A glutamate near the end of a helix stands out on this TraR/DksA family transcriptional regulator from Rhodothalassium salexigens. In the starting model, a nanobody surrounds it with a tyrosine, a phenylalanine and a lysine. All structures and changes in binding described here come from computation, not from measurement.

The target: MSRKLDLARFEELLMRMKSEIEADHTASAESRETVELDQSRVGRLSRMDALAAQAMSSAVAERRRTALRRIEAALARIDEGEFGYCLHCGDPIDVRRLDLDPATPLCVTCSRDHDGSSR

The starting nanobody: QVQLQESGGGLVQAGGSLRLSCAASGNISNLNVMGWYRQAPGKEREFVAGIPNGGRTNYADSVKGRFTISRDNAKNTVYLQMNSLKPEDTAVYYCAVKILDLGGDLVETTYWGQGTQVTVSS

Backbone model:
């Protein structure tokens, strides 16, 4: 028998993570919508604060988009029989690592090789 | 930034064979998985076969034993040998390449070919 993972459990976990991010995105979109520059009342420093807040909100949106893409890729790997195997070296990924980050595409060894770029 | 060139589709009688190929070019130096998907009229696209850079193959149950996937890493080309074809195999077959951004957020991106028609007559 090849390696045995509880794929149904990981699929359920990934779907739950996806739903949570989508719910947060809707709430954050409403919050972002209210951020506007009021140039008639504010000075340069207040405008810089508003631009910084808008930049932070945009970065959060991009991180959410990235997380959703990772989750969708992991779900696809389940359907394709690739879930639980490192995309770089092909080795099995430790189940404890998958429990902590079910969307990870890499084993510990390969993840260390680009530590400065990993999430 | 990734181009896929598919070939090899066509019309064949049940029991026959076809060989599909797909060459990838462009920004493909990152780790990837190459594979094939198919979509029959009125159905959702489904996975057929995949082969990661390390060579371990995966197949949908419906094609195991009949289809063989392989790749030539020097040419960045993936092949699908389809034997014992059945009318149920009739579909548009799509090459797919998965690229992992090792320098960024570890996001897997899938690029799709244009599709090639495979028609299996009874």
């Amino acid at each position: 028998m090849s390696r045995k993972l509880d794929l149904a459990r990981f699929e359920e976990l990934l779907m739950r993570m996806k739903s949570e991010i989508e719910a947060d995105h809707t709430a954050s979109a409403e919050s972002r919508e209210t951020v506007e520059l009021d140039q008639s009342r504010v000075g340069r420093l207040s405008r810089m604060d508003a631009l910084a807040a808008q930049a932070m909100s945009s970065a959060v949106a991009e991180r959410r988009r990235t997380a959703l893409r990772r989750i969708e890729a992991a779900l696809a790997r389940i359907d394709e029989g690739e879930f639980g195997y490192c995309l770089h070296c092909g080795d099995p990924i430790d189940v404890r690592r998958l429990d902590l980050d079910p969307a990870t595409p890499l084993c510990v060894t390969c993840s260390r090789d680009h530590d400065g770029s990993s999430r | 930034q990734v181009q896929l060139q598919e070939s090899g589709g066509g019309l064949v009688q049940a029991g026959g064979s076809l060989r599909l190929s797909c060459a990838a070019s462009g920004n493909i130096s990152n780790l990837n998985v190459m594979g094939w998907y198919r979509q029959a009229p009125g159905k959702e696209r489904e996975f057929v076969a995949g082969i990661p850079n390390g060579g371990r193959t995966n197949y949908a149950d419906s094609v195991k034993g009949r289809f063989t996937i392989s790749r030539d890493n020097a040419k960045n080309t993936v092949y699908l040998q389809m034997n014992s074809l059945k009318p149920e195999d009739t579909a548009v077959y799509y090459c797919a390449v998965k690229i992992l951004d090792l320098g960024g957020d570890l996001v897997e991106t899938t690029y799709w070919g244009q599709g090639t028609q495979v028609t299996v007559s009874s």

Residues are numbered sequentially along each chain, without an antibody scheme. The glutamate is the target's E80, held by the binder's framework residues Y37 and F47 and by K98 of CDR3. Further along CDR3, the binder covers the target's P105 and L106 and forms a salt bridge from E108 to the target's R77. All mutations are in the binder, and each design is compared with the reference, the best design so far.

What do P52->I in CDR2 and T109->Y in CDR3 do together? The pair is predicted to be helpful. The proline only grazes the target's E82, whereas isoleucine rests against E82, L87 and G90. Tyrosine hydrogen bonds to the target's R69, where threonine has no lasting contact. The binder's L106 loses touch with the target's H114. Either mutation could be responsible for the gain, and both enter the reference.

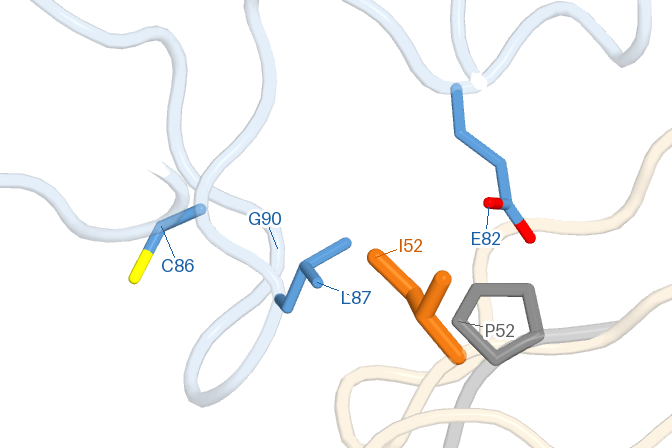
P52->I, with the old side chain in gray, the new one in orange and the target's E82, C86, L87 and G90 in blue. The close-ups each come from a single predicted structure, whose polar contacts are dashed; some don't hold up in repeat predictions, and the text doesn't count them.

How about D105->S with L106->Y, both in CDR3? This is predicted to be harmless, without improving on the reference. Serine keeps the backbone hydrogen bond to the target's R70 but leaves T66. Tyrosine still covers the target's P105 and L106 and adds hydrogen bonds to S111 and D115. The gains and losses may cancel, and neither mutation is kept.

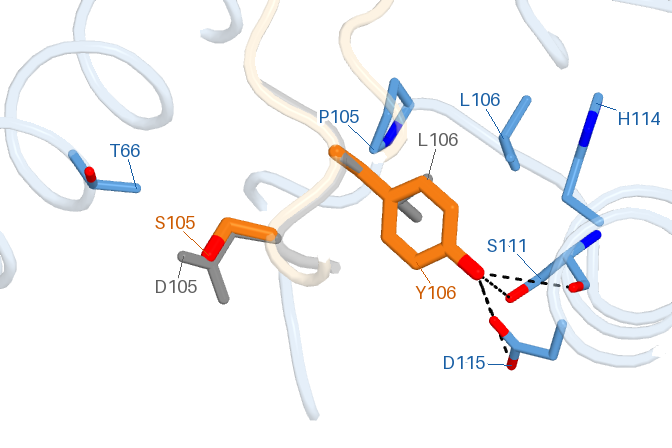
L106->Y and D105->S beside the target's T66, P105, L106, S111, H114 and D115.

What happens with Y109->I? The change is predicted to be harmful, so tyrosine stays. Isoleucine cannot make the side-chain hydrogen bond to the target's R69 and finds no stable partner, while nearby CDR3 contacts shift. Since threonine also falls short here, tyrosine's reach and polar tip probably matter.

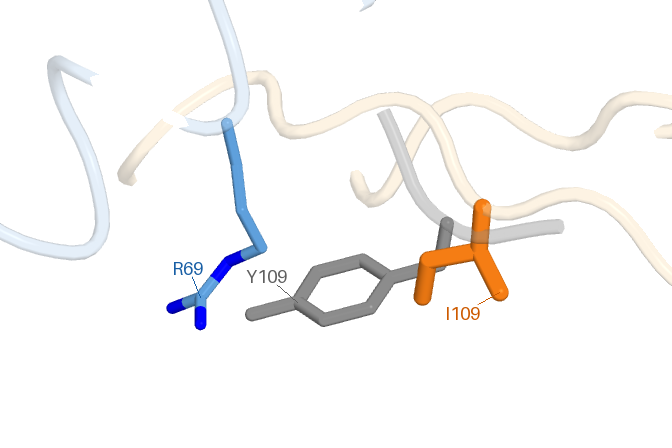
Y109->I next to the target's R69.

And L106->G? It is predicted to be harmful and is dropped. The binder's leucine lies against the target's P105 and L106, while glycine merely brushes R70 and P105. Removing the side chain likely uncovers this hydrophobic patch and may loosen the loop.

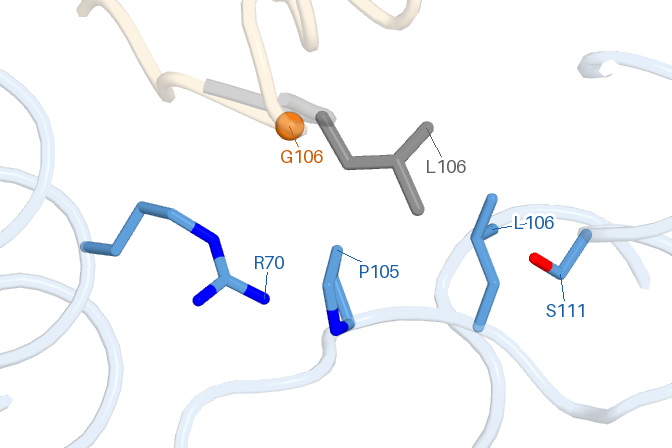
L106->G with the target's R70, P105, L106 and S111.

What does N53->Y do in CDR2? Predicted binding hardly moves, making it harmless, and the reference stands. Asparagine sits against the target's H88 and hydrogen bonds to its backbone, but tyrosine has no consistent contact. Other residues may compensate: the binder's L31 now meets the target's H88 and H114, and its R56 meets G90.

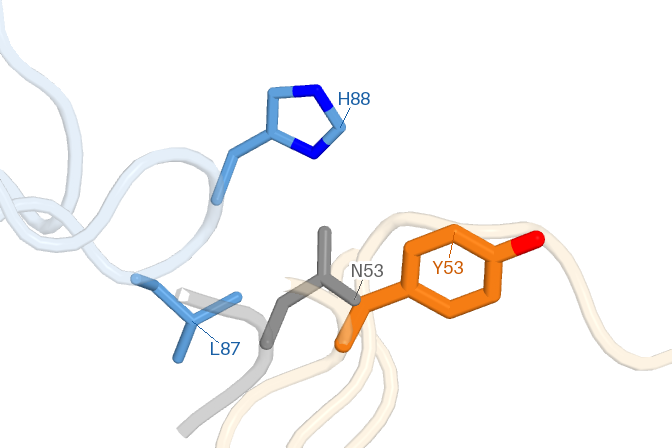
N53->Y near the target's L87 and H88.

How does N58->D in CDR2 fare alongside D105->Y? The combination is predicted to be very harmful and is discarded. In the reference, N58 touches the target's G81, and D105 touches T66 and R70. The variant cannot be placed reliably, so its contacts are unknown. A new negative charge near the target's E80 and E82 could be the trouble, as could a bulky ring at 105.

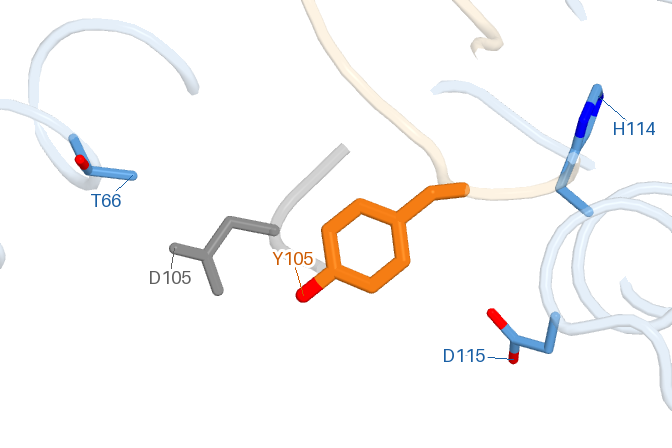
D105->Y, overlaid on the earlier design's pose, with the target's T66, H114 and D115.

What about K98->F, at the base of CDR3? This is predicted to be very harmful, and lysine remains. It forms salt bridges with the target's E80 and E82, and without it no trustworthy binding arrangement emerges. Phenylalanine offers those carboxylates neither charge nor hydrogen bonds, which plausibly explains the loss.

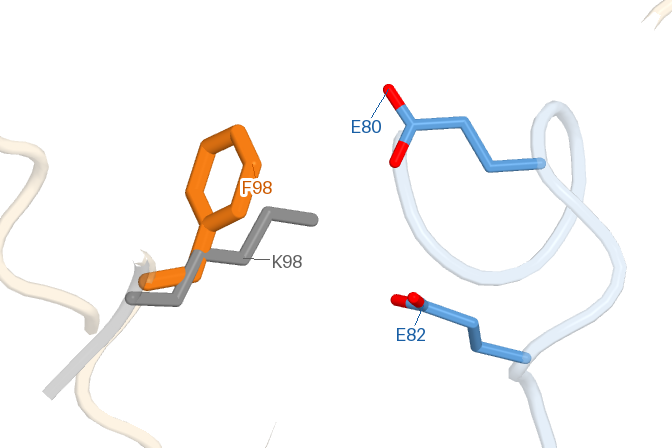
K98->F, overlaid on the earlier design's pose, with the target's E80 and E82.

What comes of V33->Y in CDR1? The mutation is predicted to be helpful and joins the reference. Valine touches the target's L87, while the larger tyrosine reaches E82. Around it, the binder's R56 gains a salt bridge to E82, and its E108 settles against L87. The benefit may come from a closer fit across this whole patch.

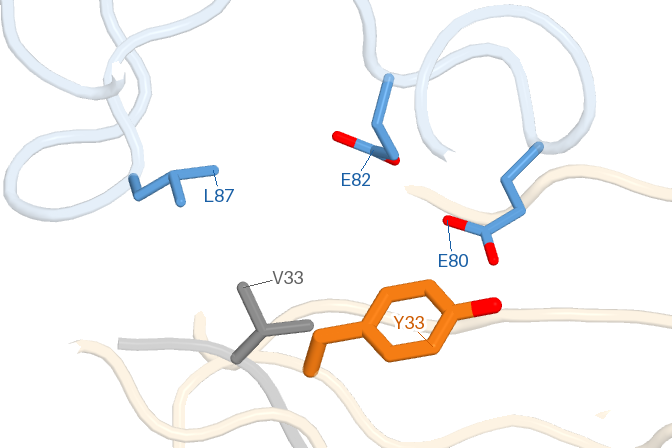
V33->Y among the target's E80, E82 and L87.

What if R56->Y in CDR2 is combined with D105->V? Together they are predicted to be very harmful, and neither is retained. The arginine pairs with the target's E82 and leans on Y85, and the aspartate touches T66. The variant's position on the target is uncertain. Losing the salt bridge is a reasonable suspect, but valine may contribute too.

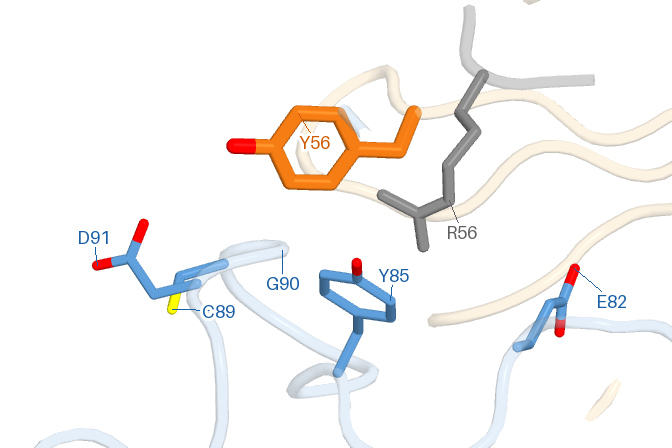
R56->Y with the target's E82, Y85, C89, G90 and D91.

How do L102->Y and G104->L play out in CDR3? They are predicted to be harmless, leaving the reference as it is. Both original residues only skim the target's H114. Tyrosine presses against it, hydrogen bonds to H88 and makes a backbone hydrogen bond with R119, while the new leucine finds no regular partner. These contacts do not explain why the result is flat.

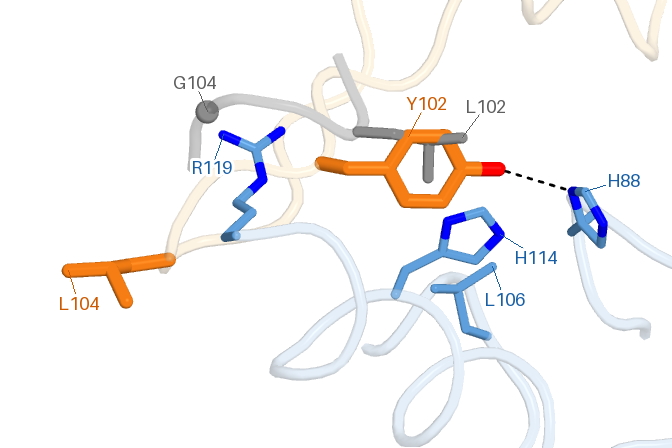
L102->Y and G104->L near the target's H88, L106, H114 and R119.

What is the effect of R56->K with Y109->Q? This design is predicted to be very harmful and is set aside, with no dependable model of the complex. Lysine keeps the charge but lacks the flat guanidinium group of the arginine that meets the target's E82 and Y85. Glutamine replaces a tyrosine that by now only grazes the target's R69. The loss cannot be assigned to either alone.

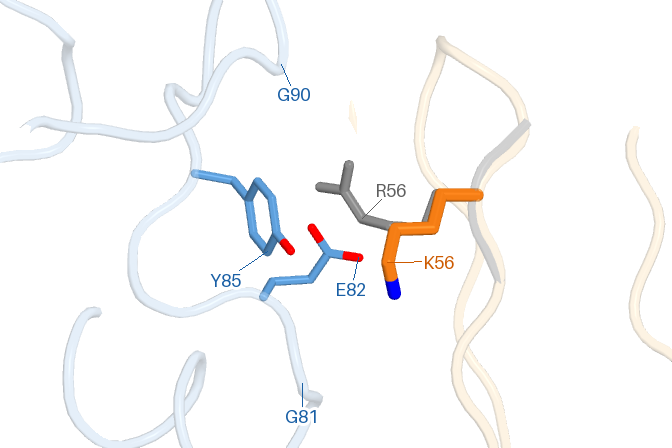
R56->K, overlaid on the earlier design's pose, with the target's G81, E82, Y85 and G90.

What does L100->V do in CDR3? It is predicted to be helpful, and valine is carried forward. Though smaller, it keeps leucine's contacts with the target's P105 and L106 and adds L87. The binder's K98 also reaches L87, its L102 reaches H88, and its L106 gains a backbone hydrogen bond to R70. A compact, branched side chain seems to let the loop sit closer.

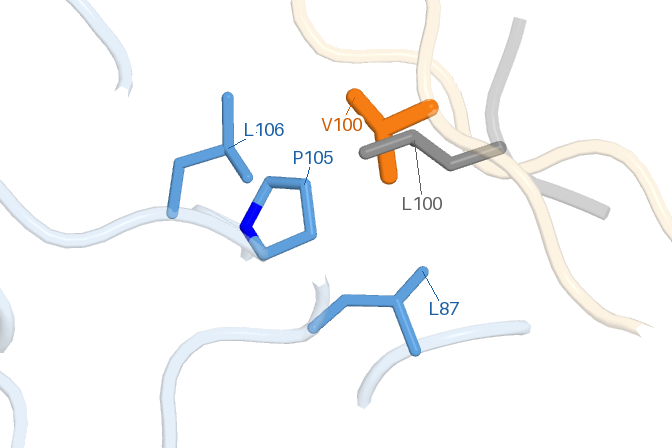
L100->V against the target's L87, P105 and L106.

And G104->H together with D105->T? The pair is predicted to be harmful and is not adopted. Histidine makes no persistent contact where glycine skims the target's H114. Threonine has a backbone hydrogen bond to the target's R70, which the aspartate only brushes in this reference. However, the binder's N32 and L102 no longer rest on the target's H88, suggesting that the loops have shifted.

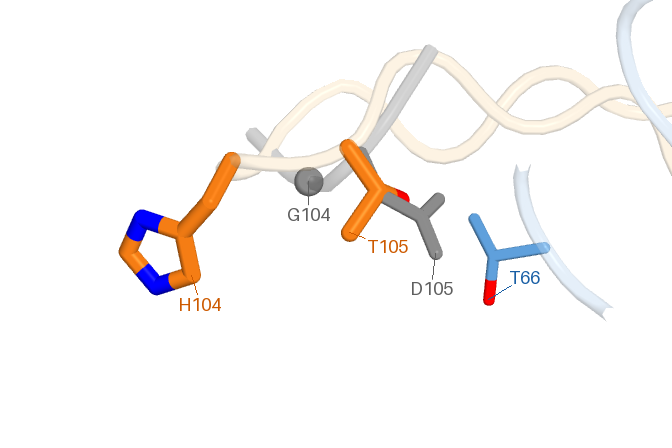
D105->T and G104->H with the target's T66.

How does L106->G behave now that position 100 is valine? Again it is predicted to be harmful, and leucine stays. The cover over the target's P105 and L106 and the backbone hydrogen bond to R70 dwindle to faint contact with R70 and P105. The same result in both backgrounds supports a need for a sizeable side chain here.

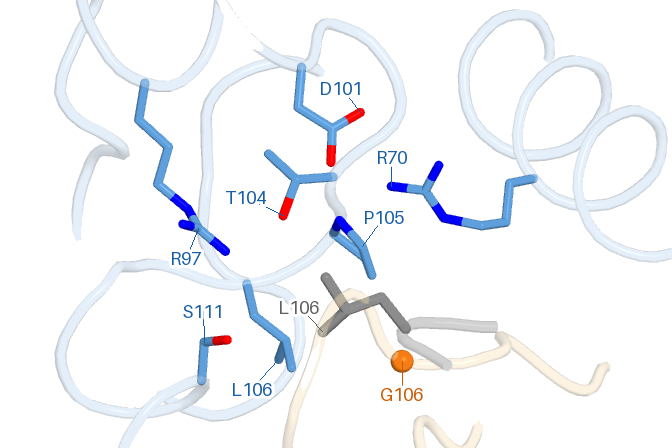
L106->G surrounded by the target's R70, R97, T104, P105 and L106.

What follows from N58->Y with K98->R? These mutations are predicted to be very harmful and are left behind. Tyrosine lies against the target's G81 and E82 but lacks asparagine's hydrogen bond to E82. Arginine forms salt bridges with the target's E80 and E82, yet gives up lysine's contact with L87. The binder's V100 also leaves L87, and its N32 leaves L87 and H88. One or both larger side chains may be pushing the neighbors away.

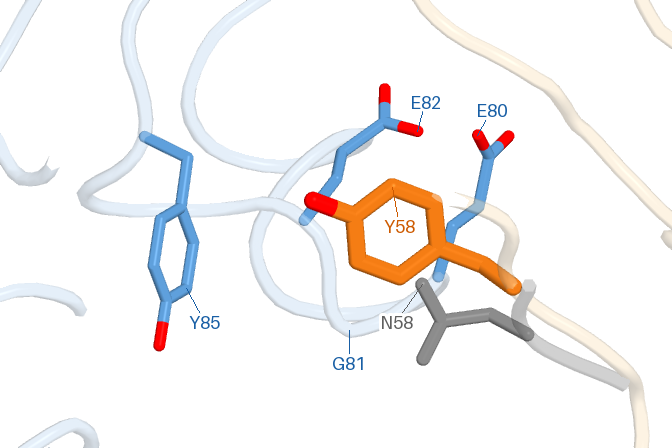
N58->Y beside the target's E80, G81, E82 and Y85.

What about Y33->R in CDR1 with G55->K in CDR2? This pairing is predicted to be helpful and becomes the reference. Arginine keeps tyrosine's contact with the target's E82 and L87 while adding salt bridges to E80 and E82. Where glycine has no steady partner, lysine pairs with the target's D91 and hydrogen bonds to the backbone of C89. The binder's N58 loses its hydrogen bond to E82 amid other small shifts. Both new charges suit this acidic surface, though their shares cannot be separated.

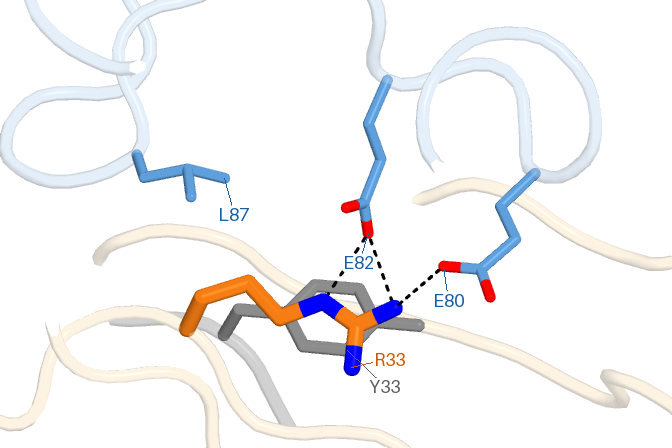
Y33->R with the target's E80, E82 and L87.

Where do R33->M and I52->S lead? The swap is predicted to be harmless, and the reference is unchanged. Methionine still lies on the target's E82 and L87, without the salt bridges. Serine trades isoleucine's contacts with the target's L87 and G90 for a hydrogen bond to the backbone of H88. The binder's N53 and G54 also bond to that backbone, while its K55 lets go of C89 and D91. This alternative arrangement of CDR2 may offset the lost charge pairs.

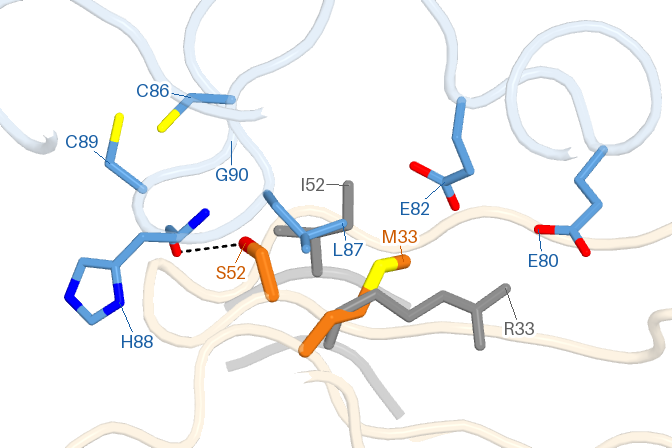
I52->S and R33->M with the target's E80, E82, L87, H88, C89 and G90.

What do R33->G and D105->K do? They are predicted to be harmful and are not kept. Glycine loses the salt bridges to the target's E80 and E82 and hardly reaches L87, and the binder's I52 slips off G90. Lysine preserves the backbone hydrogen bond to the target's R70 but not the contact with T66. The gap at 33 is a likely cause, though a positive charge near R70 could also cost something.

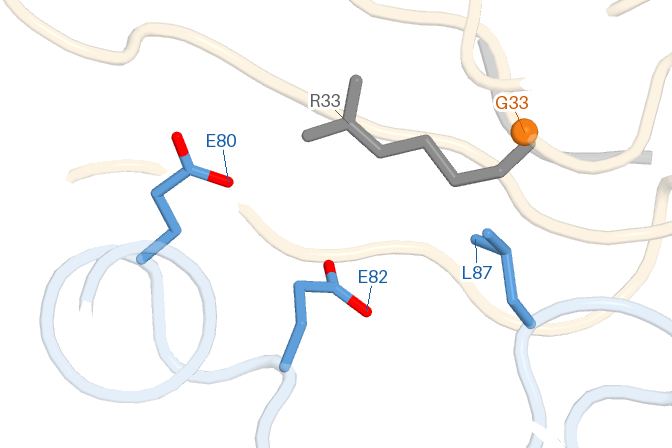
R33->G near the target's E80, E82 and L87.

The best design overall is the one that introduces R33 and K55. Relative to the start, it carries V33->R, P52->I, G55->K, L100->V and T109->Y. It is predicted to bind far better, and its modelled interface is confident.

The final nanobody: QVQLQESGGGLVQAGGSLRLSCAASGNISNLNRMGWYRQAPGKEREFVAGIINGKRTNYADSVKGRFTISRDNAKNTVYLQMNSLKPEDTAVYYCAVKIVDLGGDLVEYTYWGQGTQVTVSS

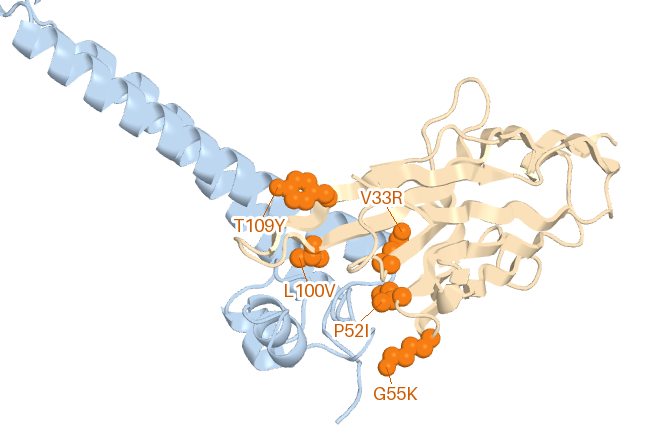
The whole final complex, with the target in pale blue, the binder in pale orange and side chains that differ from the start as orange spheres.

The predictions favor a binder that meets the target's acidic E80 and E82 with lysine at 98, supported by Y37 and F47. Binder position 33 does well with a long or large side chain spanning the target's E82 and L87. Arginine adds salt bridges there, although methionine matches it when paired with S52. In CDR2, the best design places I52 on the target's L87 and G90, K55 by D91 and R56 on Y85.

In CDR3, the favored residues are a compact valine at 100 and a sizeable side chain at 106, such as leucine, over the target's P105 and L106. Tyrosine is preferred at 109, beside the target's R69, while the untested E108 holds on to R77.

The predictions argue against phenylalanine at binder position 98, glycine at 106 and isoleucine at 109. Replacing R56 or N58, or shrinking 33 to glycine, also calls for caution, although those changes appear only alongside other mutations. Extra hydrogen bonds from tyrosines at 102 or 106 bring no predicted gain in the combinations tried.